The surface this nanobody covers on YbeY, a bacterial endoribonuclease, is made of helices and their neighboring loops, with aromatic side chains set among charged and polar ones.

Target: MLKINFNKRVKCSWTSGRIKKVFNIISSRIKISGELEINIVGEKEIKDLNFRYRKKNKVTDVLSFAWQEDSVVKTKNLGQIYICYPQIERQAKEFKVLVEEEFVRMLTHGFLHIIGYNHEKNKDAKKMFKIQEEVVGEVFKN

Starting nanobody: QVQLVETGGGLVQPGGSLRLSCTASGFTFSFYRITWYRQAPGKQRELVAVINRSGDKTNYTDSVRGRFTISRDNTKNMVYLQMNSLKPEDTAVYYCNVHPGGSWGQGTQVTVSS

A model of the two together, with the target as the first chain:
């Protein structure tokens, strides 16, 4: 069972209940338990985090910090996800997709990184992006 | 390590053409949406063009529409920006970026001058 700690530091339509619904869909595909922190933040905060932890002085869409970076996932404290909502809005406009769709895509992407997925090899990337797009499709269709 | 590499910049006269390329080592572009940005001295980075994963949907900022064409070849892991009818206002460092994850390289300089 996933426990979601939700923090919103910018104005947006997302609520704790909407986040939990997304993770119910994710949990139907991936059996995992533990605590996960979700933070919706602005550009200044995510730029500071990106510089401090990735040495990149720029805004990004999502950052993920896993408690355990090895392939074996611990069940209690999984980590934190930070999503820059203004950047999500810009990306959605640029790519002509719904803001809500883009948010779910980035949230799912960040979660898959926390639990040990990556996209550096084609096999791993194929599996990761398949799950990501299935979640997006289910949230917004059926 | 994921690194994006932009190439193809240079000095060109007004009305000329350049073709920029973007590639990456360490991952496959076909899973990503790609954006070209540019930044002129003293200005904020601005959008130039975007392309979806399959390459069949594109968008452009108004100042380059009809002159620039973004394309991709997923079999070669390459994204291109064909720049025609170049103007002095197009002088900038050009960057490619990937989505999701938001990574960008060192950029390539384009200078349009007589």
């Amino acid at each position: 069972m996933l426990k979601i700690n939700f923090n919103k530091r910018v104005k947006c339509s997302w609520t704790s209940g909407r986040i939990k619904k997304v993770f119910n869909i994710i949990s139907s595909r991936i059996k995992i338990s533990g605590e996960l922190e979700i933070n919706i933040v602005g550009e200044k905060e995510i730029k500071d985090l990106n510089f401090r932890y990735r040495k990149k002085n720029k805004v990004t869409d999502v950052l993920s910090f896993a408690w355990q970076e090895d392939s074996v996932v611990k069940t209690k404290n999984l980590g934190q996800i930070y999503i820059c909502y203004p950047q999500i809005e810009r990306q959605a406009k640029e790519f002509k997709v719904l803001v809500e769709e883009e948010f779910v895509r980035m949230l799912t992407h960040g979660f898959l990184h926390i639990i040990g997925y990556n996209h550096e090899k084609n096999k791993d990337a194929k599996k990761m992006f398949k799950i990501q797009e299935e979640v997006v499709g289910e949230v917004f269709k059926n | 390590q994921v690194q994006l590499v932009e190439t193809g910049g240079g000095l060109v006269q007004p009305g000329g053409s350049l073709r920029l390329s973007c590639t990456a080592s360490g991952f496959t572009f076909s899973f990503y949406r790609i954006t070209w940005y540019r930044q002129a001295p003293g200005k904020q980075r601005e959008l130039v063009a975007v392309i979806n994963r399959s390459g069949d949907k594109t968008n452009y900022t108004d100042s380059v529409r009809g002159r620039f064409t973004i394309s991709r070849d997923n079999t070669k892991n390459m994204v291109y920006l064909q720049m025609n009818s170049l103007k002095p206002e197009d002088t900038a460092v050009y960057y490619c970026n990937v989505h999701p994850g938001g990574s960008w390289g060192q950029g390539t300089q384009v200078t349009v001058s007589s």

Every structure here, and every gain, loss or tie, is a computed estimate rather than a measurement. Residues are numbered sequentially along each chain, not by an antibody scheme. Each variant is compared with the parent sequence, the best design up to that point.

## Variant 1

What does F27→N do in the binder's CDR1?

Prediction: The variant ranks higher and becomes the parent sequence. The starting design cannot be placed reliably on the target, whereas this one can, with the N27 backbone hydrogen-bonding to target N122. A smaller, polar residue may suit this polar edge.

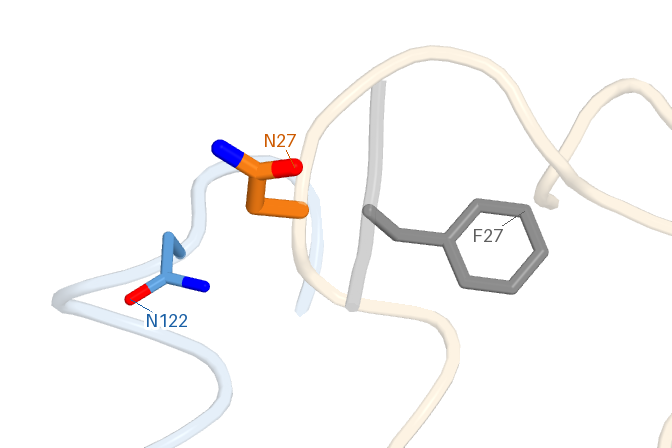
F27→N near N122, with the old binder overlaid on the new pose (old side chain gray, new orange, target blue). Throughout, dashed lines are the polar contacts of just the one model drawn; some don't hold up in repeat predictions, and the text doesn't count them.

## Variant 2

How does R53→S in CDR2 fare?

Prediction: The rank is essentially unchanged, and the parent sequence stays. R53 only grazes target E133, so serine, which makes no lasting contact, probably gives up little.

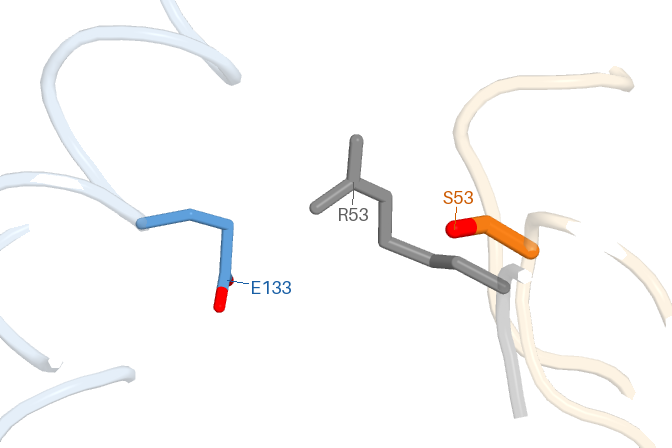
R53→S beside target E133.

## Variant 3

What about R33→W/I34→M in CDR1?

Prediction: The pair is expected to reduce affinity and is dropped. R33 lies against target F95 and forms a salt bridge with E102, despite the like-charged R105 nearby. Tryptophan touches F95 and V97 but cannot pair charges, while M34 has no stable contact. The lost bridge is a plausible cause, though both mutations arrive together.

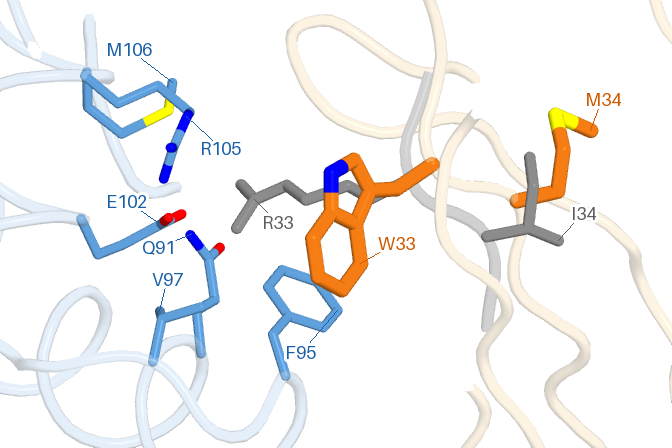
R33→W/I34→M with target F95, V97, E102 and R105.

## Variant 4

And I34→M alone?

Prediction: This variant is superior by the score and is carried forward, which points to W33 as the earlier liability. Either residue at 34 only brushes target F95, so the effect looks indirect. Binder N27 switches to the target E120 backbone, and binder T28 now hydrogen-bonds to N122.

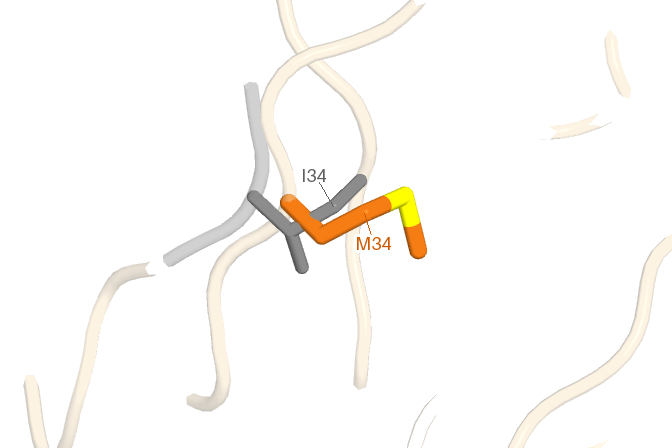
I34→M, with no target residue close enough to draw.

## Variant 5

What follows from the reversion N27→F?

Prediction: Predicted affinity falls sharply, so N27 stays. Its hydrogen bond to the target E120 backbone gives way to an uncertain placement of the whole binder, again suggesting that a large nonpolar ring suits this site poorly.

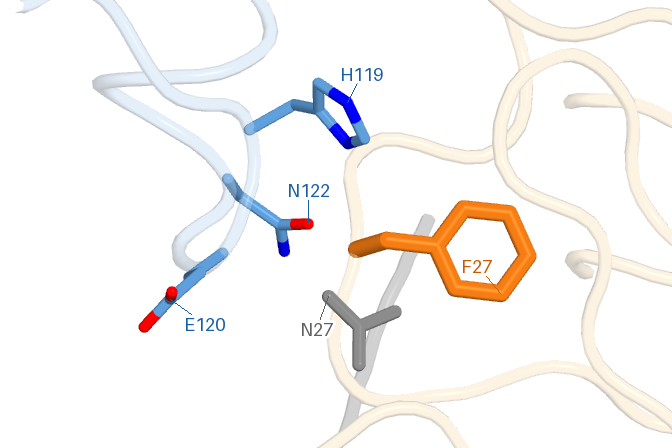
N27→F overlaid on the earlier pose, near target H119, E120 and N122.

## Variant 6

How does R53→S fare with M34 present?

Prediction: It ranks far lower and is discarded. In this parent sequence R53 rests against target E133 and forms a salt bridge, which serine cannot replace. Binder T28 also loses its bonds to N122. A mutation's cost evidently depends on its background.

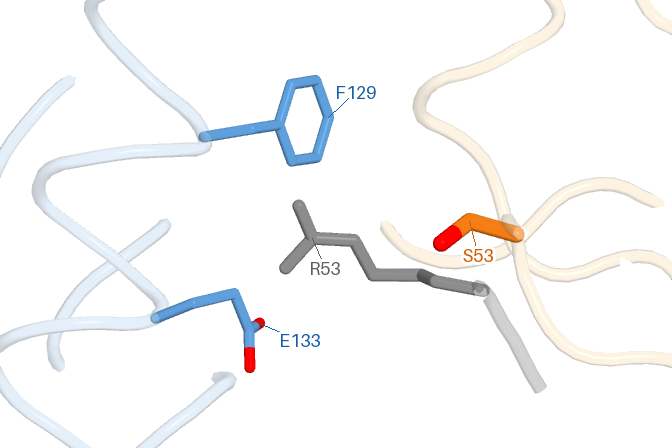
R53→S with target F129 and E133.

## Variant 7

What does P100→R do in CDR3?

Prediction: It is predicted to destabilize the complex greatly, and P100 is retained. Proline nestles against target H109 and F129; with arginine, no dependable binding geometry emerges. A long, charged side chain probably fits badly against these rings.

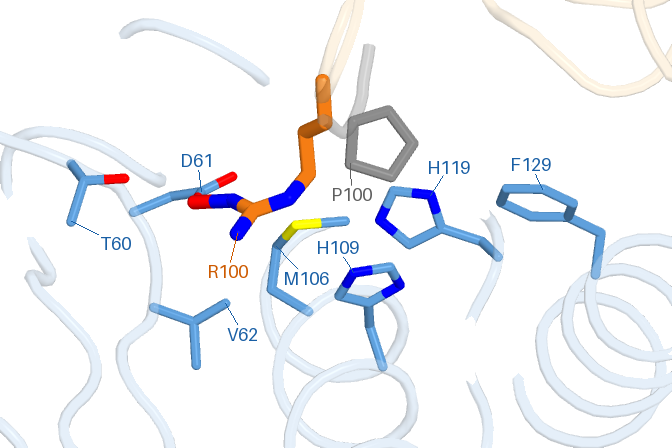
P100→R among target D61, M106, H109, H119 and F129.

## Variant 8

How does N27→D compare?

Prediction: Aspartate is inferior by the score and is not kept. It trades the target E120 backbone for a hydrogen bond to N122, while binder T28 loses its bonds to that same residue. Unlike asparagine, charged aspartate has no side-chain hydrogen to donate, which may explain the shift.

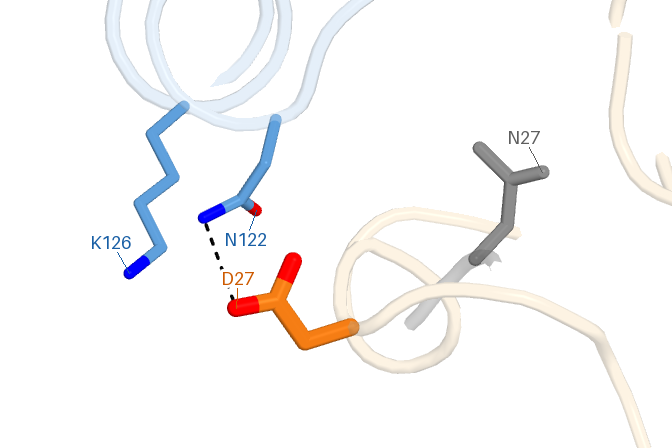
N27→D near target N122 and K126, with the old binder overlaid on the new pose.

## Variant 9

What happens with T28→L in CDR1?

Prediction: Predicted affinity falls steeply, and threonine stays. T28 hydrogen-bonds to target N122 through both backbone and side chain. Leucine, lacking a hydroxyl, leans on A125 instead, and binder N27 loses its bond to E120. Nonpolar contact seems a poor substitute here.

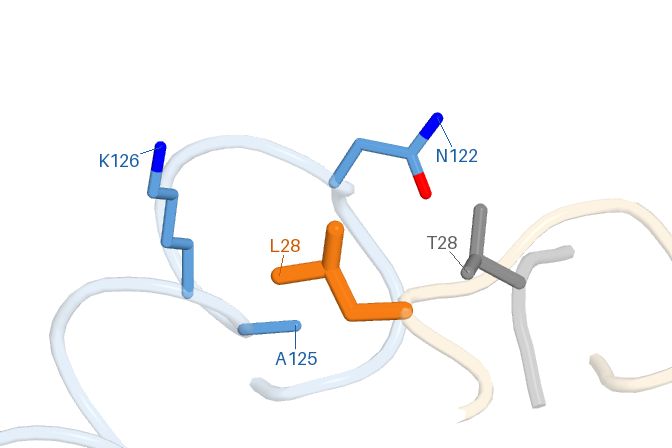
T28→L with target N122, A125 and K126.

## Variant 10

What about N27→H/V50→A, spanning CDR1 and CDR2?

Prediction: The pair is expected to enhance affinity and joins the parent sequence. H27 only skims target E120, and binder T28 loses its N122 bonds. However, A50 keeps valine's contact with target F95, binder T35 and H99 join it there, and framework Y37 hydrogen-bonds to target E94. Alanine may make room around F95, but neither mutation can be credited alone.

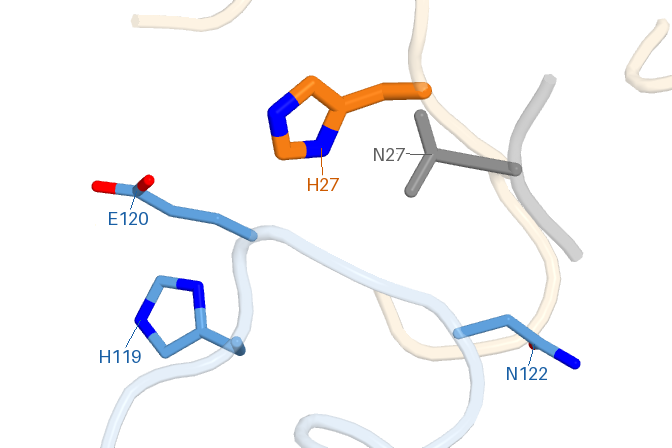
N27→H near target H119, E120 and N122.

## Variant 11

Does T58→Q in CDR2 matter?

Prediction: The variant ranks about level, leaving T58 in place. Threonine is only marginally in contact with target K96 and glutamine finds no lasting partner, so this side chain appears to contribute little.

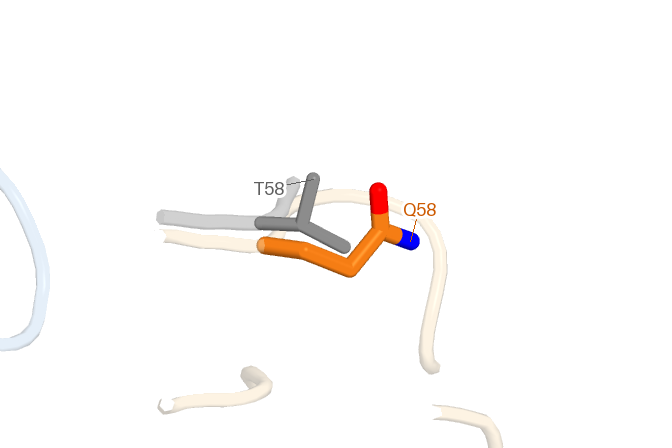
T58→Q, with no target residue close enough to draw.

## Variant 12

How do the prolines of F31→P/G101→P fare?

Prediction: They rank lower and are set aside. In CDR1, P31 keeps phenylalanine's contacts with target A125, K126 and F129 but not N122. In CDR3, P101 loses glycine's backbone hydrogen bond to target T60. Proline restricts the backbone, so either loop could be responsible.

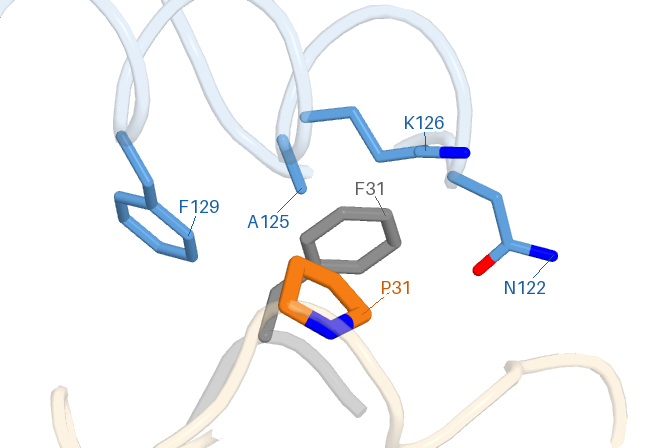
F31→P with target N122, A125, K126 and F129.

## Variant 13

What does F31→L do?

Prediction: Predicted affinity rises, and L31 is adopted. Leucine still covers target A125, K126 and F129 but leaves N122, perhaps freeing it for binder T28, whose hydrogen bonds return. Binder Y32 also settles against F129. The G101 bond to target T60 vanishes here too, so it seems dispensable.

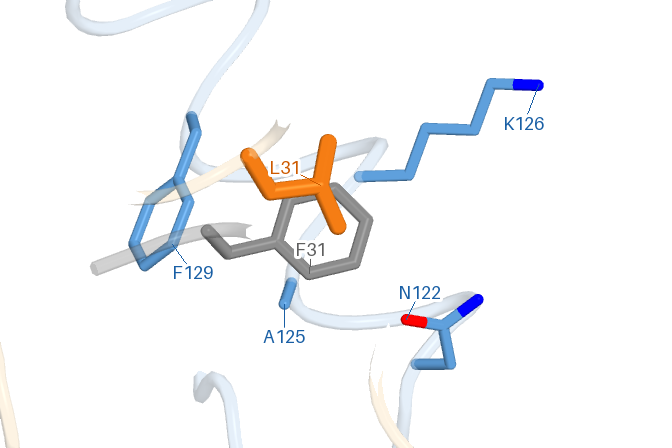
F31→L with target N122, A125, K126 and F129.

## Variant 14

What comes of L31→Q/H99→D, in CDR1 and CDR3?

Prediction: The pair ranks much lower and is rejected. L31 occupies a largely nonpolar patch, while H99 hydrogen-bonds to target D61 and Q91 and touches F95 and M106. The variant cannot be positioned with confidence. Glutamine may be too polar, or aspartate may repel D61; the effects cannot be separated.

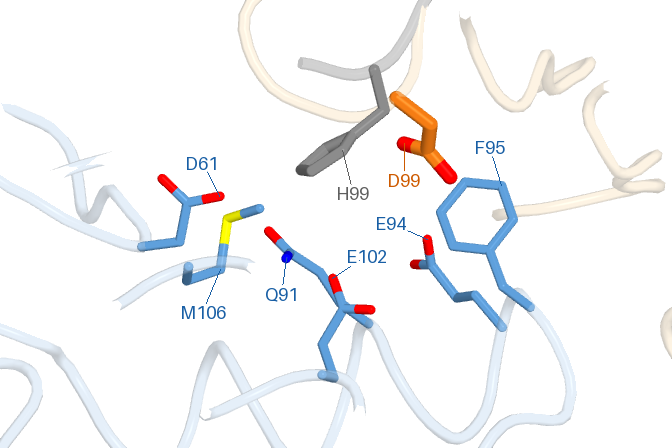
H99→D overlaid on the earlier pose, near target D61, Q91, F95 and M106.

## Variant 15

Does F29→L in CDR1 make a difference?

Prediction: It ranks higher and enters the parent sequence. Neither side chain holds a contact with the target, so the contacts do not explain the gain.

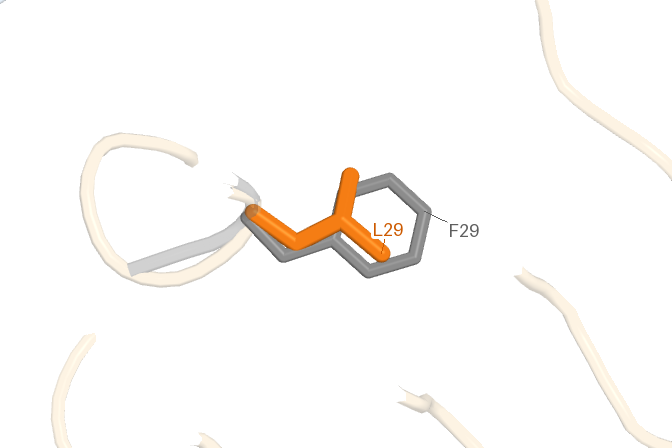
F29→L, with no target residue close enough to draw.

## Variant 16

What about Y32→V/R33→F in CDR1?

Prediction: The pair is expected to reduce affinity severely and is not kept. Y32 rests on target F129, and R33 touches F95 and pairs with E102; after the swap, the binder's placement is unresolved. This fits a need for positive charge at 33, though shrinking residue 32 could also be responsible.

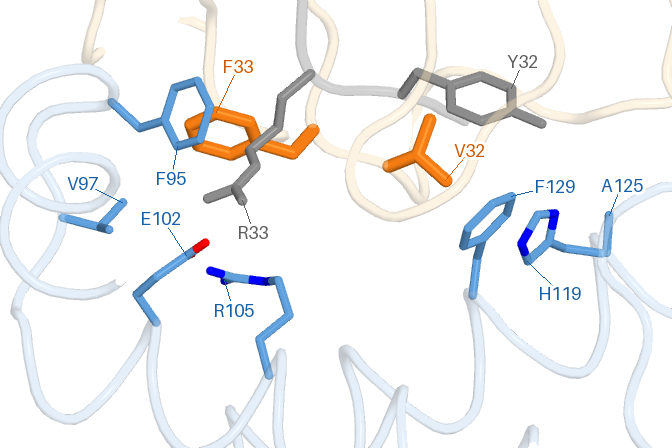
Y32→V/R33→F with target F95, E102, R105 and F129.

## Variant 17

How does M34→V/P100→G fare?

Prediction: It is inferior by the score, so the parent sequence stands. Valine, like methionine, only brushes target F95. Glycine gives up proline's contacts with target H109 and F129, merely grazing H119, and binder Y37 loses its bond to E94. The missing proline ring is a likely cause, but V34 may contribute.

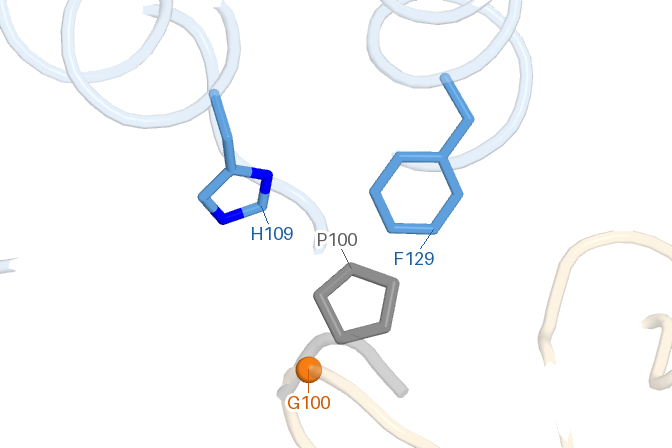
P100→G with target H109 and F129.

## What this target wants

The best design overall is variant 15, carrying F27→H/F29→L/F31→L/I34→M/V50→A. It ranks far above the start, and its predicted interface is confident.

Final nanobody: QVQLVETGGGLVQPGGSLRLSCTASGHTLSLYRMTWYRQAPGKQRELVAAINRSGDKTNYTDSVRGRFTISRDNTKNMVYLQMNSLKPEDTAVYYCNVHPGGSWGQGTQVTVSS

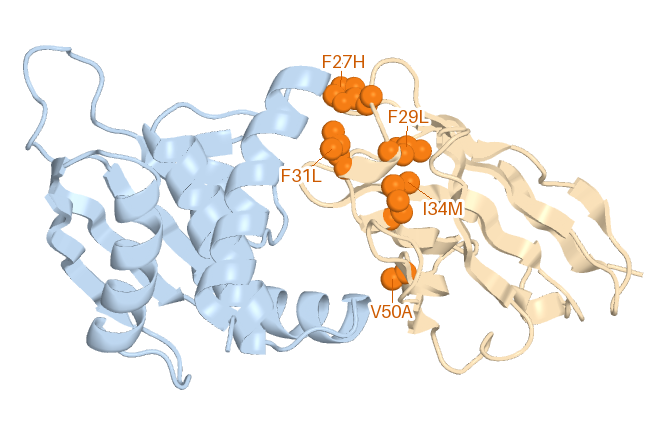
The final complex, target pale blue and binder pale orange, with side chains that differ from the start as orange spheres.

The predictions favor covering two aromatic residues of the target. F129 takes binder L31, Y32 and P100, with leucine preferred to phenylalanine at 31. F95 takes binder R33, T35, A50 and H99.

Around these, they favor polar partners: binder H27 for the E120 backbone, T28 for N122, R33 for E102, R53 against E133, and H99 for D61 and Q91. Binder Y37 and CDR2 residues 57 to 59 add hydrogen bonds along target K93, E94 and K96. M34 and L29 help despite little or no direct contact.

The predictions argue against phenylalanine or aspartate at 27, leucine at 28, serine at 53 once R53 is engaged, and arginine at 100. Aromatics at 33, aspartate at 99 and glycine at 100 also look unfavorable, though each appears only alongside another mutation.